# Designing an antibody Fv against a phosphopantetheine-binding protein

A surface that mixes exposed leucines and phenylalanines with charged and polar side chains poses a double problem: a binder must cover the nonpolar groups while supplying partners for the polar groups it takes out of water. Here that surface was a largely helical site on a phosphopantetheine-binding protein from Actinomycetes. All structures and binding changes described below were predicted by a computational model, not observed in experiments.

Target sequence: MPTELSAGVLEERLAGMFAELLGLSEVGPEDDFFALGGHSLTAGRLIGRIRSELDVELSLLDFFDGPTVRELSVLLCAQRQPSD

Starting antibody Fv: VH: EVQLQQSGPELVQPGASVKISCKTSGYTFNIKAMHWVKQSHGKSLEWIGGIDLSDGWTSYKQSFKDKATLTVDKSSSTAYMELNSLTSEDSAVYYCATDDQAYWGQGTLVTVSA VL: DILLTQSPAILSVSPGERVSFSCRASQSISKALHWFQQRINGSPRLLIEYASSLASGIPSRFSGSGSGTDFTLTINSVESEDIADYYCQQIIQESKTFGSGTKLEIK

Residues are numbered sequentially along each chain. Binder residues carry the label VH or VL, and all others belong to the target.

At the start, VH Asp52 and VH Asp55 formed salt bridges with target Arg45, against which VH Trp57 also lay. VH Ala33 and VH His35 met Leu41, VH Lys32 hydrogen-bonded to the backbone of Leu22, and VH Asp99 and VH Asp100 rested against His39. VL Ala32, VL Tyr50, VL Ile91 and VL Ile92 gathered around Phe64. Each step modified the current lead, meaning the best design up to that point.

1. VH Asp99Gly and VH Asp100Tyr in CDR-H3 were combined with VL Lys96Glu in CDR-L3. Predicted affinity decreased sharply. Both aspartates had lain against target His39, and the lysine had grazed Ser40, but the variant could not be placed reliably on the target. Glycine may have loosened the loop, although no single change could be blamed. The starting design remained the current lead.

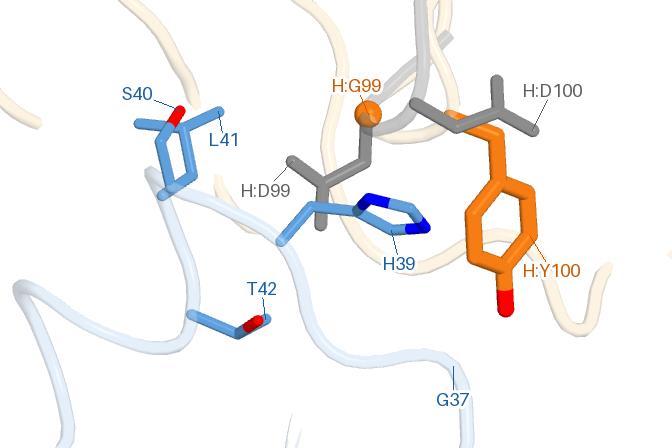
VH Asp99Gly and VH Asp100Tyr are overlaid on the earlier pose, with old side chains gray, new ones orange, and target residues, including His39 and Leu41, blue. In every panel, a dashed line is a polar contact in that particular model; the text goes by what most predictions agree on, which may be fewer bonds.

2. VL Ser30Asn, VL Tyr50Thr and VL Ile91Gln altered one position in each light-chain CDR. By the model, the variant was less likely to bind, and it was dropped. The asparagine settled against target Leu61, but the threonine lost the tyrosine's contact with Phe64, and the glutamine gave up Ser40 and Phe64 for a faint touch on Leu60. VH Asp100 also left His39. Stripping nonpolar cover from Phe64 plausibly outweighed the gain.

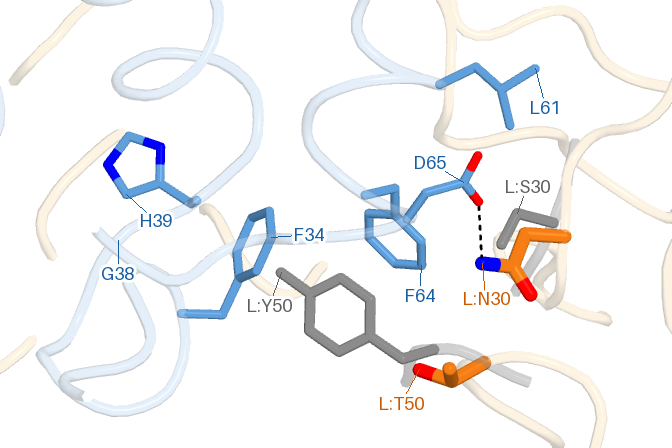
VL Tyr50Thr and VL Ser30Asn are shown with target His39, Leu61, Phe64 and Asp65.

3. This step joined VH Lys32Tyr in CDR-H1, VH Asp100Arg in CDR-H3 and VL Ser28Pro in CDR-L1. Predicted affinity decreased, and the current lead stood. The lysine had bonded to the target backbone at Leu22 and the aspartate had met His39, while the serine had no stable contact. Reversing the charge beside His39 may have hurt, but without a dependable pose the cause stayed uncertain.

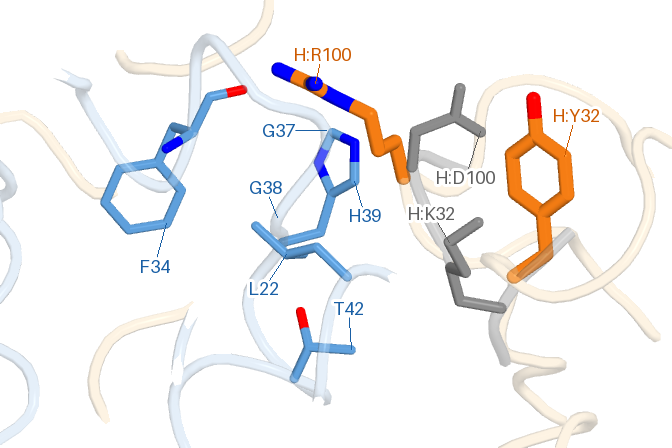
VH Lys32Tyr and VH Asp100Arg are overlaid on the earlier pose near target Leu22, His39 and Thr42.

4. VH Gly50Asp and VH Ser59Arg in CDR-H2 accompanied VH Asp100Trp in CDR-H3. The model rated this variant far less likely to bind, and it was discarded. The glycine and serine had skirted target Leu41, so larger, charged replacements may have suited that nonpolar spot poorly. No trustworthy pose emerged. Replacing VH Asp100, the neighbor of His39, had again coincided with a loss, though always alongside other changes.

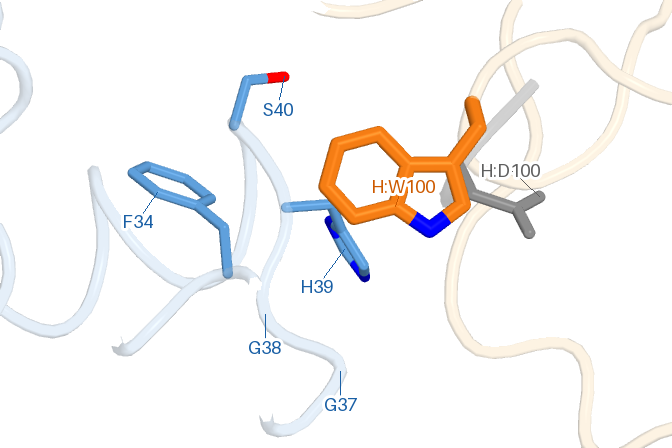
VH Asp100Trp is shown with target Phe34, His39 and Ser40.

5. VL Ile29Val shortened a CDR-L1 side chain by one carbon. Predicted affinity was essentially unchanged. Either residue merely brushed target Leu61, consistent with a peripheral role, and closer contact between VL Lys96 and Ser40 brought no evident benefit. The isoleucine stayed.

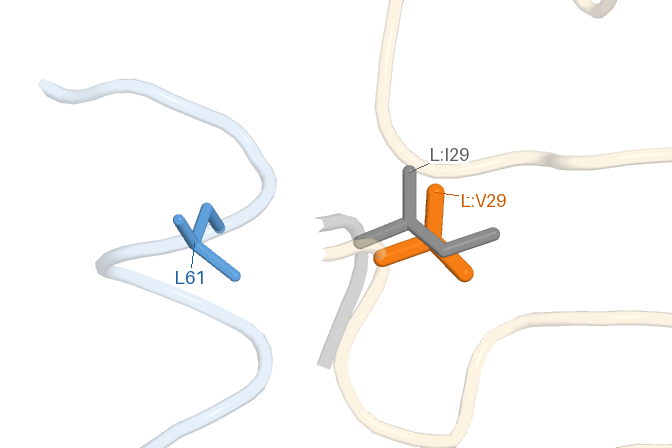
VL Ile29Val is shown beside target Leu61.

6. VH Asp55Tyr replaced a CDR-H2 carboxylate with an aromatic ring. Predicted affinity decreased. The salt bridge to target Arg45 disappeared, and the binder shifted, with the tyrosine hydrogen-bonding to the backbone of Gly23. VH Asp52 traded its own bridge to Arg45 for a hydrogen bond to His39, which now met VH Lys32 and VH Ala33 and lost VH Asp100. The paired acids had probably anchored the original orientation, and the aspartate was retained.

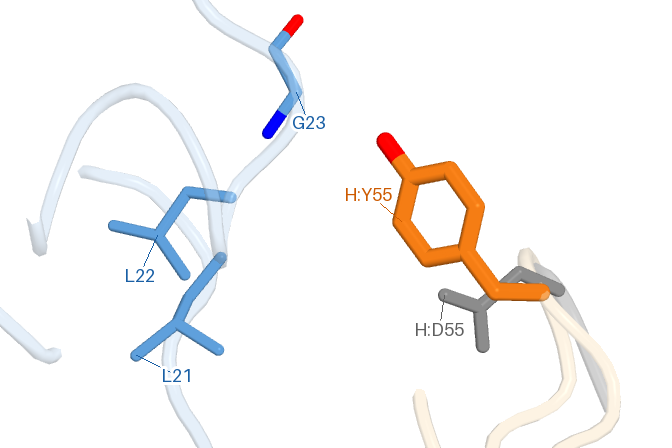
VH Asp55Tyr is shown near target Leu21, Leu22 and Gly23, with the old binder overlaid on the new pose.

7. VH Asn30Thr and VH Lys32Arg in CDR-H1 were made together with VL Lys96Asn in CDR-L3. By the model, this design was more likely to bind, and it became the current lead. The arginine hydrogen-bonded to the target backbone at Leu21, whereas the lysine had engaged Leu22. VH position 30 still lacked a stable contact, and VL position 96 still only grazed Ser40. Arginine's guanidinium group suits backbone carbonyls, but its share of the gain was not isolated.

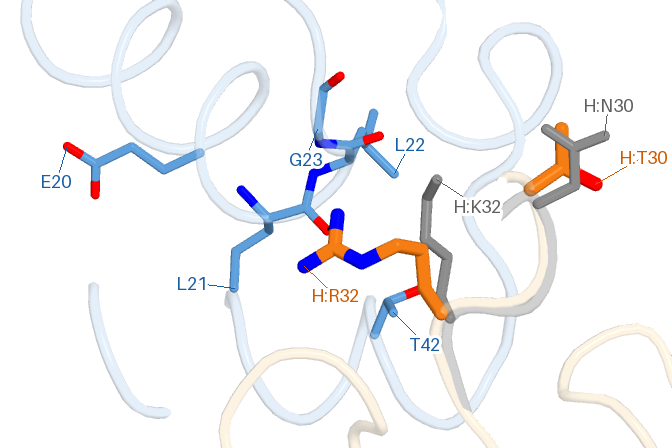
VH Lys32Arg and VH Asn30Thr are shown with target Glu20, Leu21 and Leu22.

8. VL Tyr50His put a smaller, more polar ring in CDR-L2. Predicted affinity decreased, so the tyrosine was kept. It had pressed against target Phe64, whereas histidine only skimmed Phe34 and Phe64, and VH Asp99 lost a contact with Leu41. As in step 2, the larger ring seemed to cover Phe64 better.

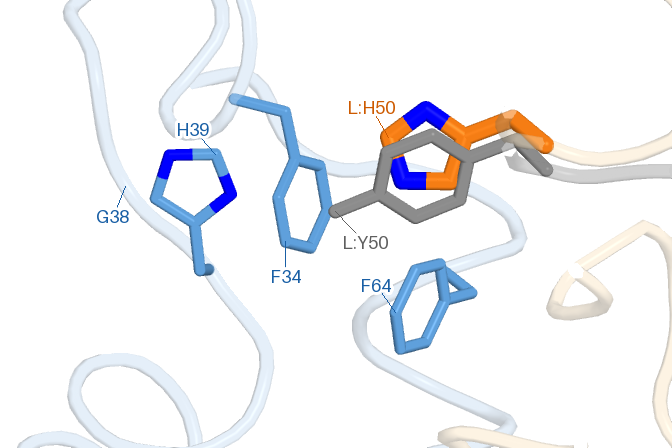
VL Tyr50His is shown with target Phe34, His39 and Phe64.

9. VH Arg32Lys in CDR-H1 was combined with VL Lys31Ser and VL Ala32Gly in CDR-L1. The result was less likely to bind, by the model, and was set aside. The restored lysine lost the backbone bond to target Leu21 and only brushed Leu22. Both VL positions lost their light contact with Phe64, and VH Asp100 parted from His39. Any of these losses could have contributed.

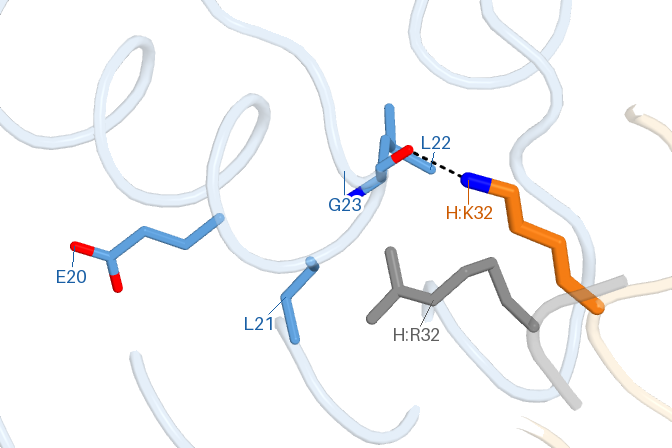
VH Arg32Lys is shown with target Glu20, Leu21 and Leu22.

10. VL Asn96His introduced an imidazole into CDR-L3. Predicted affinity stayed about level, and the current lead kept asparagine. Histidine turned a marginal contact with target Ser40 into a hydrogen bond. Such a bond may do little more than repay the cost of removing water from its partners.

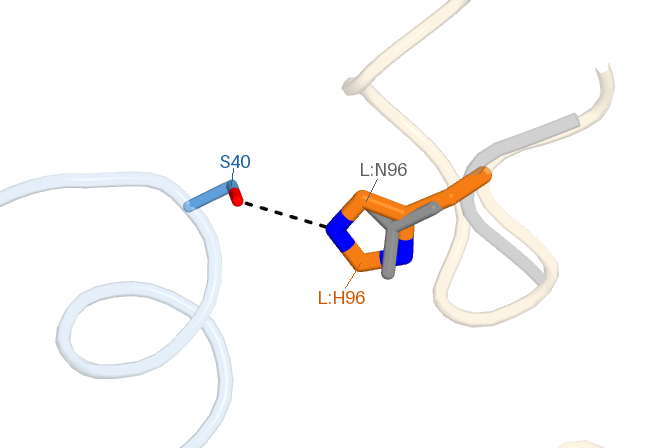
VL Asn96His is shown beside target Ser40.

11. VH Ala33Phe added a phenyl ring to CDR-H1. Predicted affinity increased, and the change was carried forward. Alanine had reached only target Leu41, while phenylalanine lay against Leu41, Thr42 and Arg45. Its neighbor VH Arg32 also settled onto Leu21. The ring probably filled space along the target helix that a methyl group had left open.

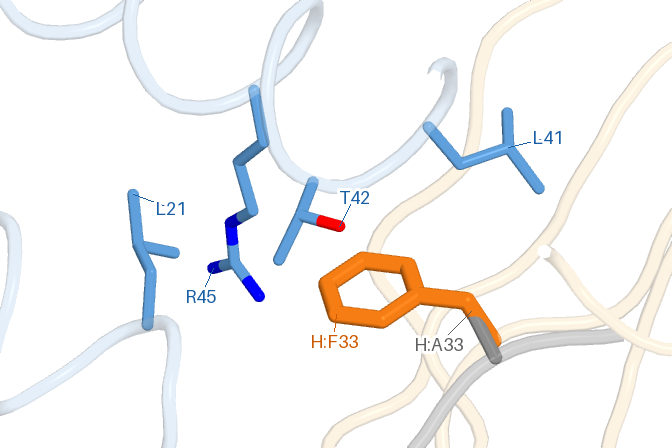
VH Ala33Phe is shown with target Leu21, Leu41, Thr42 and Arg45.

12. VL Lys31Ser in CDR-L1 was now made alone. The model found the variant more likely to bind, making it the current lead. Lysine had rested on target Phe64, which serine scarcely reached, so the contacts did not explain the gain. Removing a long, charged side chain from a nonpolar edge may have helped. The loss in step 9 therefore probably arose from one or both of the accompanying changes.

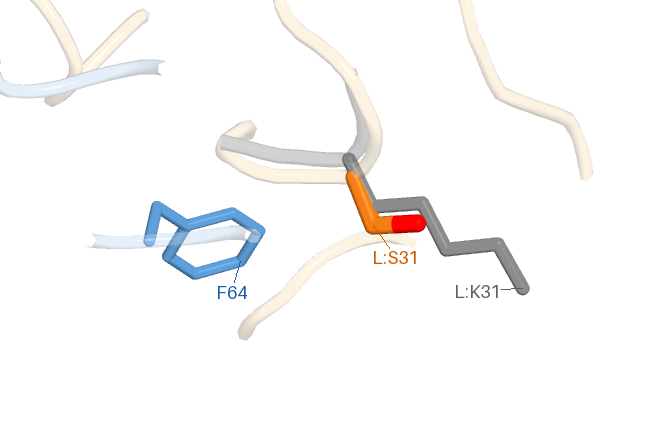
VL Lys31Ser is shown beside target Phe64.

13. VL Ile92Leu moved a side-chain branch point in CDR-L3. Predicted affinity decreased, and the isoleucine stayed. Both isomers contacted target Leu60, Leu61 and Phe64, and VL Ile91 gained contact with Phe64. However, VL Ser30 lost its contact with Phe64 and its hydrogen bond to Asp65, while VL Asn96 lost a bond it had by then formed with Ser40. The new shape apparently disturbed its neighbors.

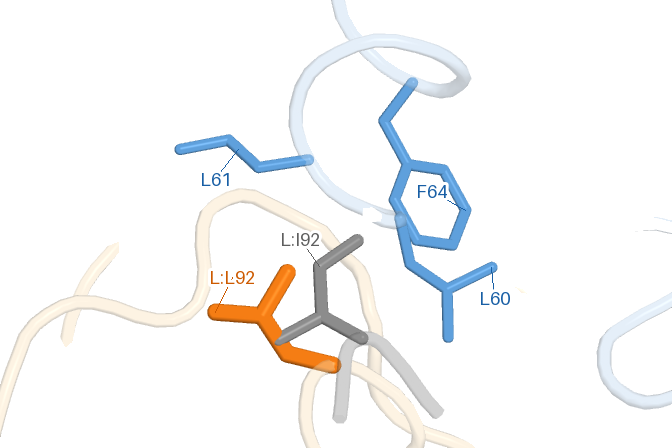
VL Ile92Leu is shown with target Leu60, Leu61 and Phe64.

14. VL Ser31Ile placed a branched hydrocarbon in CDR-L1. By the model, binding became less likely, and the change was rejected. Like serine, isoleucine only grazed target Phe64. VL Ile91 again gained that ring, while VL Ser30 lost both Phe64 and its bond to Asp65. Since serine had outperformed both lysine and isoleucine, small size seemed to suit this position.

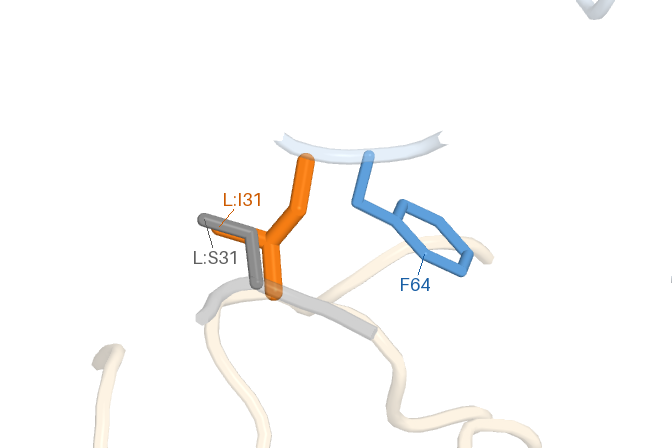
VL Ser31Ile is shown beside target Phe64.

15. VL Ile91Val trimmed a CDR-L3 side chain. Predicted affinity hardly moved, and the current lead was retained. Both residues made only glancing contact with target Ser40 and Leu60, which may explain the tolerance. Added contact between VL Tyr50 and His39 made no evident difference.

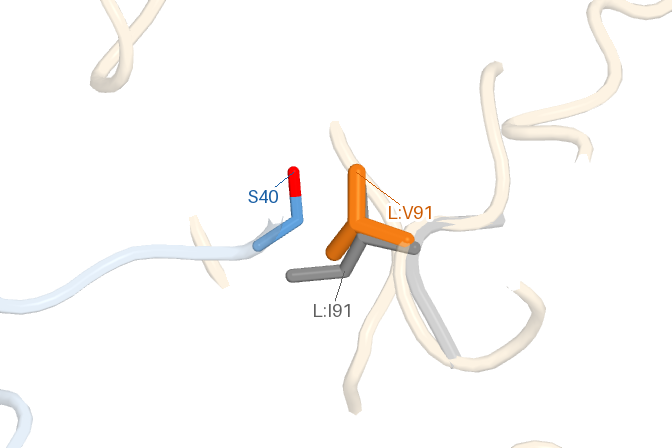
VL Ile91Val is shown beside target Ser40.

The best design came from step 12 and carried VH Asn30Thr, VH Lys32Arg, VH Ala33Phe, VL Lys31Ser and VL Lys96Asn. By the model, it was far more likely to bind than the starting Fv, although its interface was predicted with only moderate confidence.

Final design: VH: EVQLQQSGPELVQPGASVKISCKTSGYTFTIRFMHWVKQSHGKSLEWIGGIDLSDGWTSYKQSFKDKATLTVDKSSSTAYMELNSLTSEDSAVYYCATDDQAYWGQGTLVTVSA VL: DILLTQSPAILSVSPGERVSFSCRASQSISSALHWFQQRINGSPRLLIEYASSLASGIPSRFSGSGSGTDFTLTINSVESEDIADYYCQQIIQESNTFGSGTKLEIK

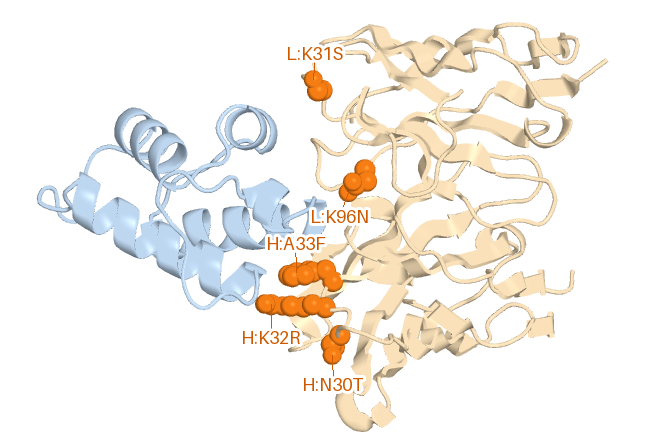
The whole final complex is shown with the target pale blue, the binder pale orange, and side chains that differ from the start as orange spheres.

On VH, the predictions favored acids at positions 52 and 55 to pair with target Arg45, with VH Trp57 alongside and a phenyl ring at VH 33 spanning Leu41, Thr42 and Arg45. They also favored VH Arg32, bonded to the backbone of Glu20 and Leu21, and aspartates at VH 99 and 100 against His39, the former also hydrogen-bonding to Thr42 and the Leu41 backbone. Support for those three residues came only from combined changes.

On VL, they favored enclosing target Phe64 with tyrosine at position 50, isoleucine at 92 and alanine at 32, together with a small residue at 31 and a serine at 30 free to bond with Asp65. They disfavored breaking the acid pair at Arg45, shrinking the ring at VL 50, and reshaping VL 31 or VL 92 in ways that cost neighboring hydrogen bonds.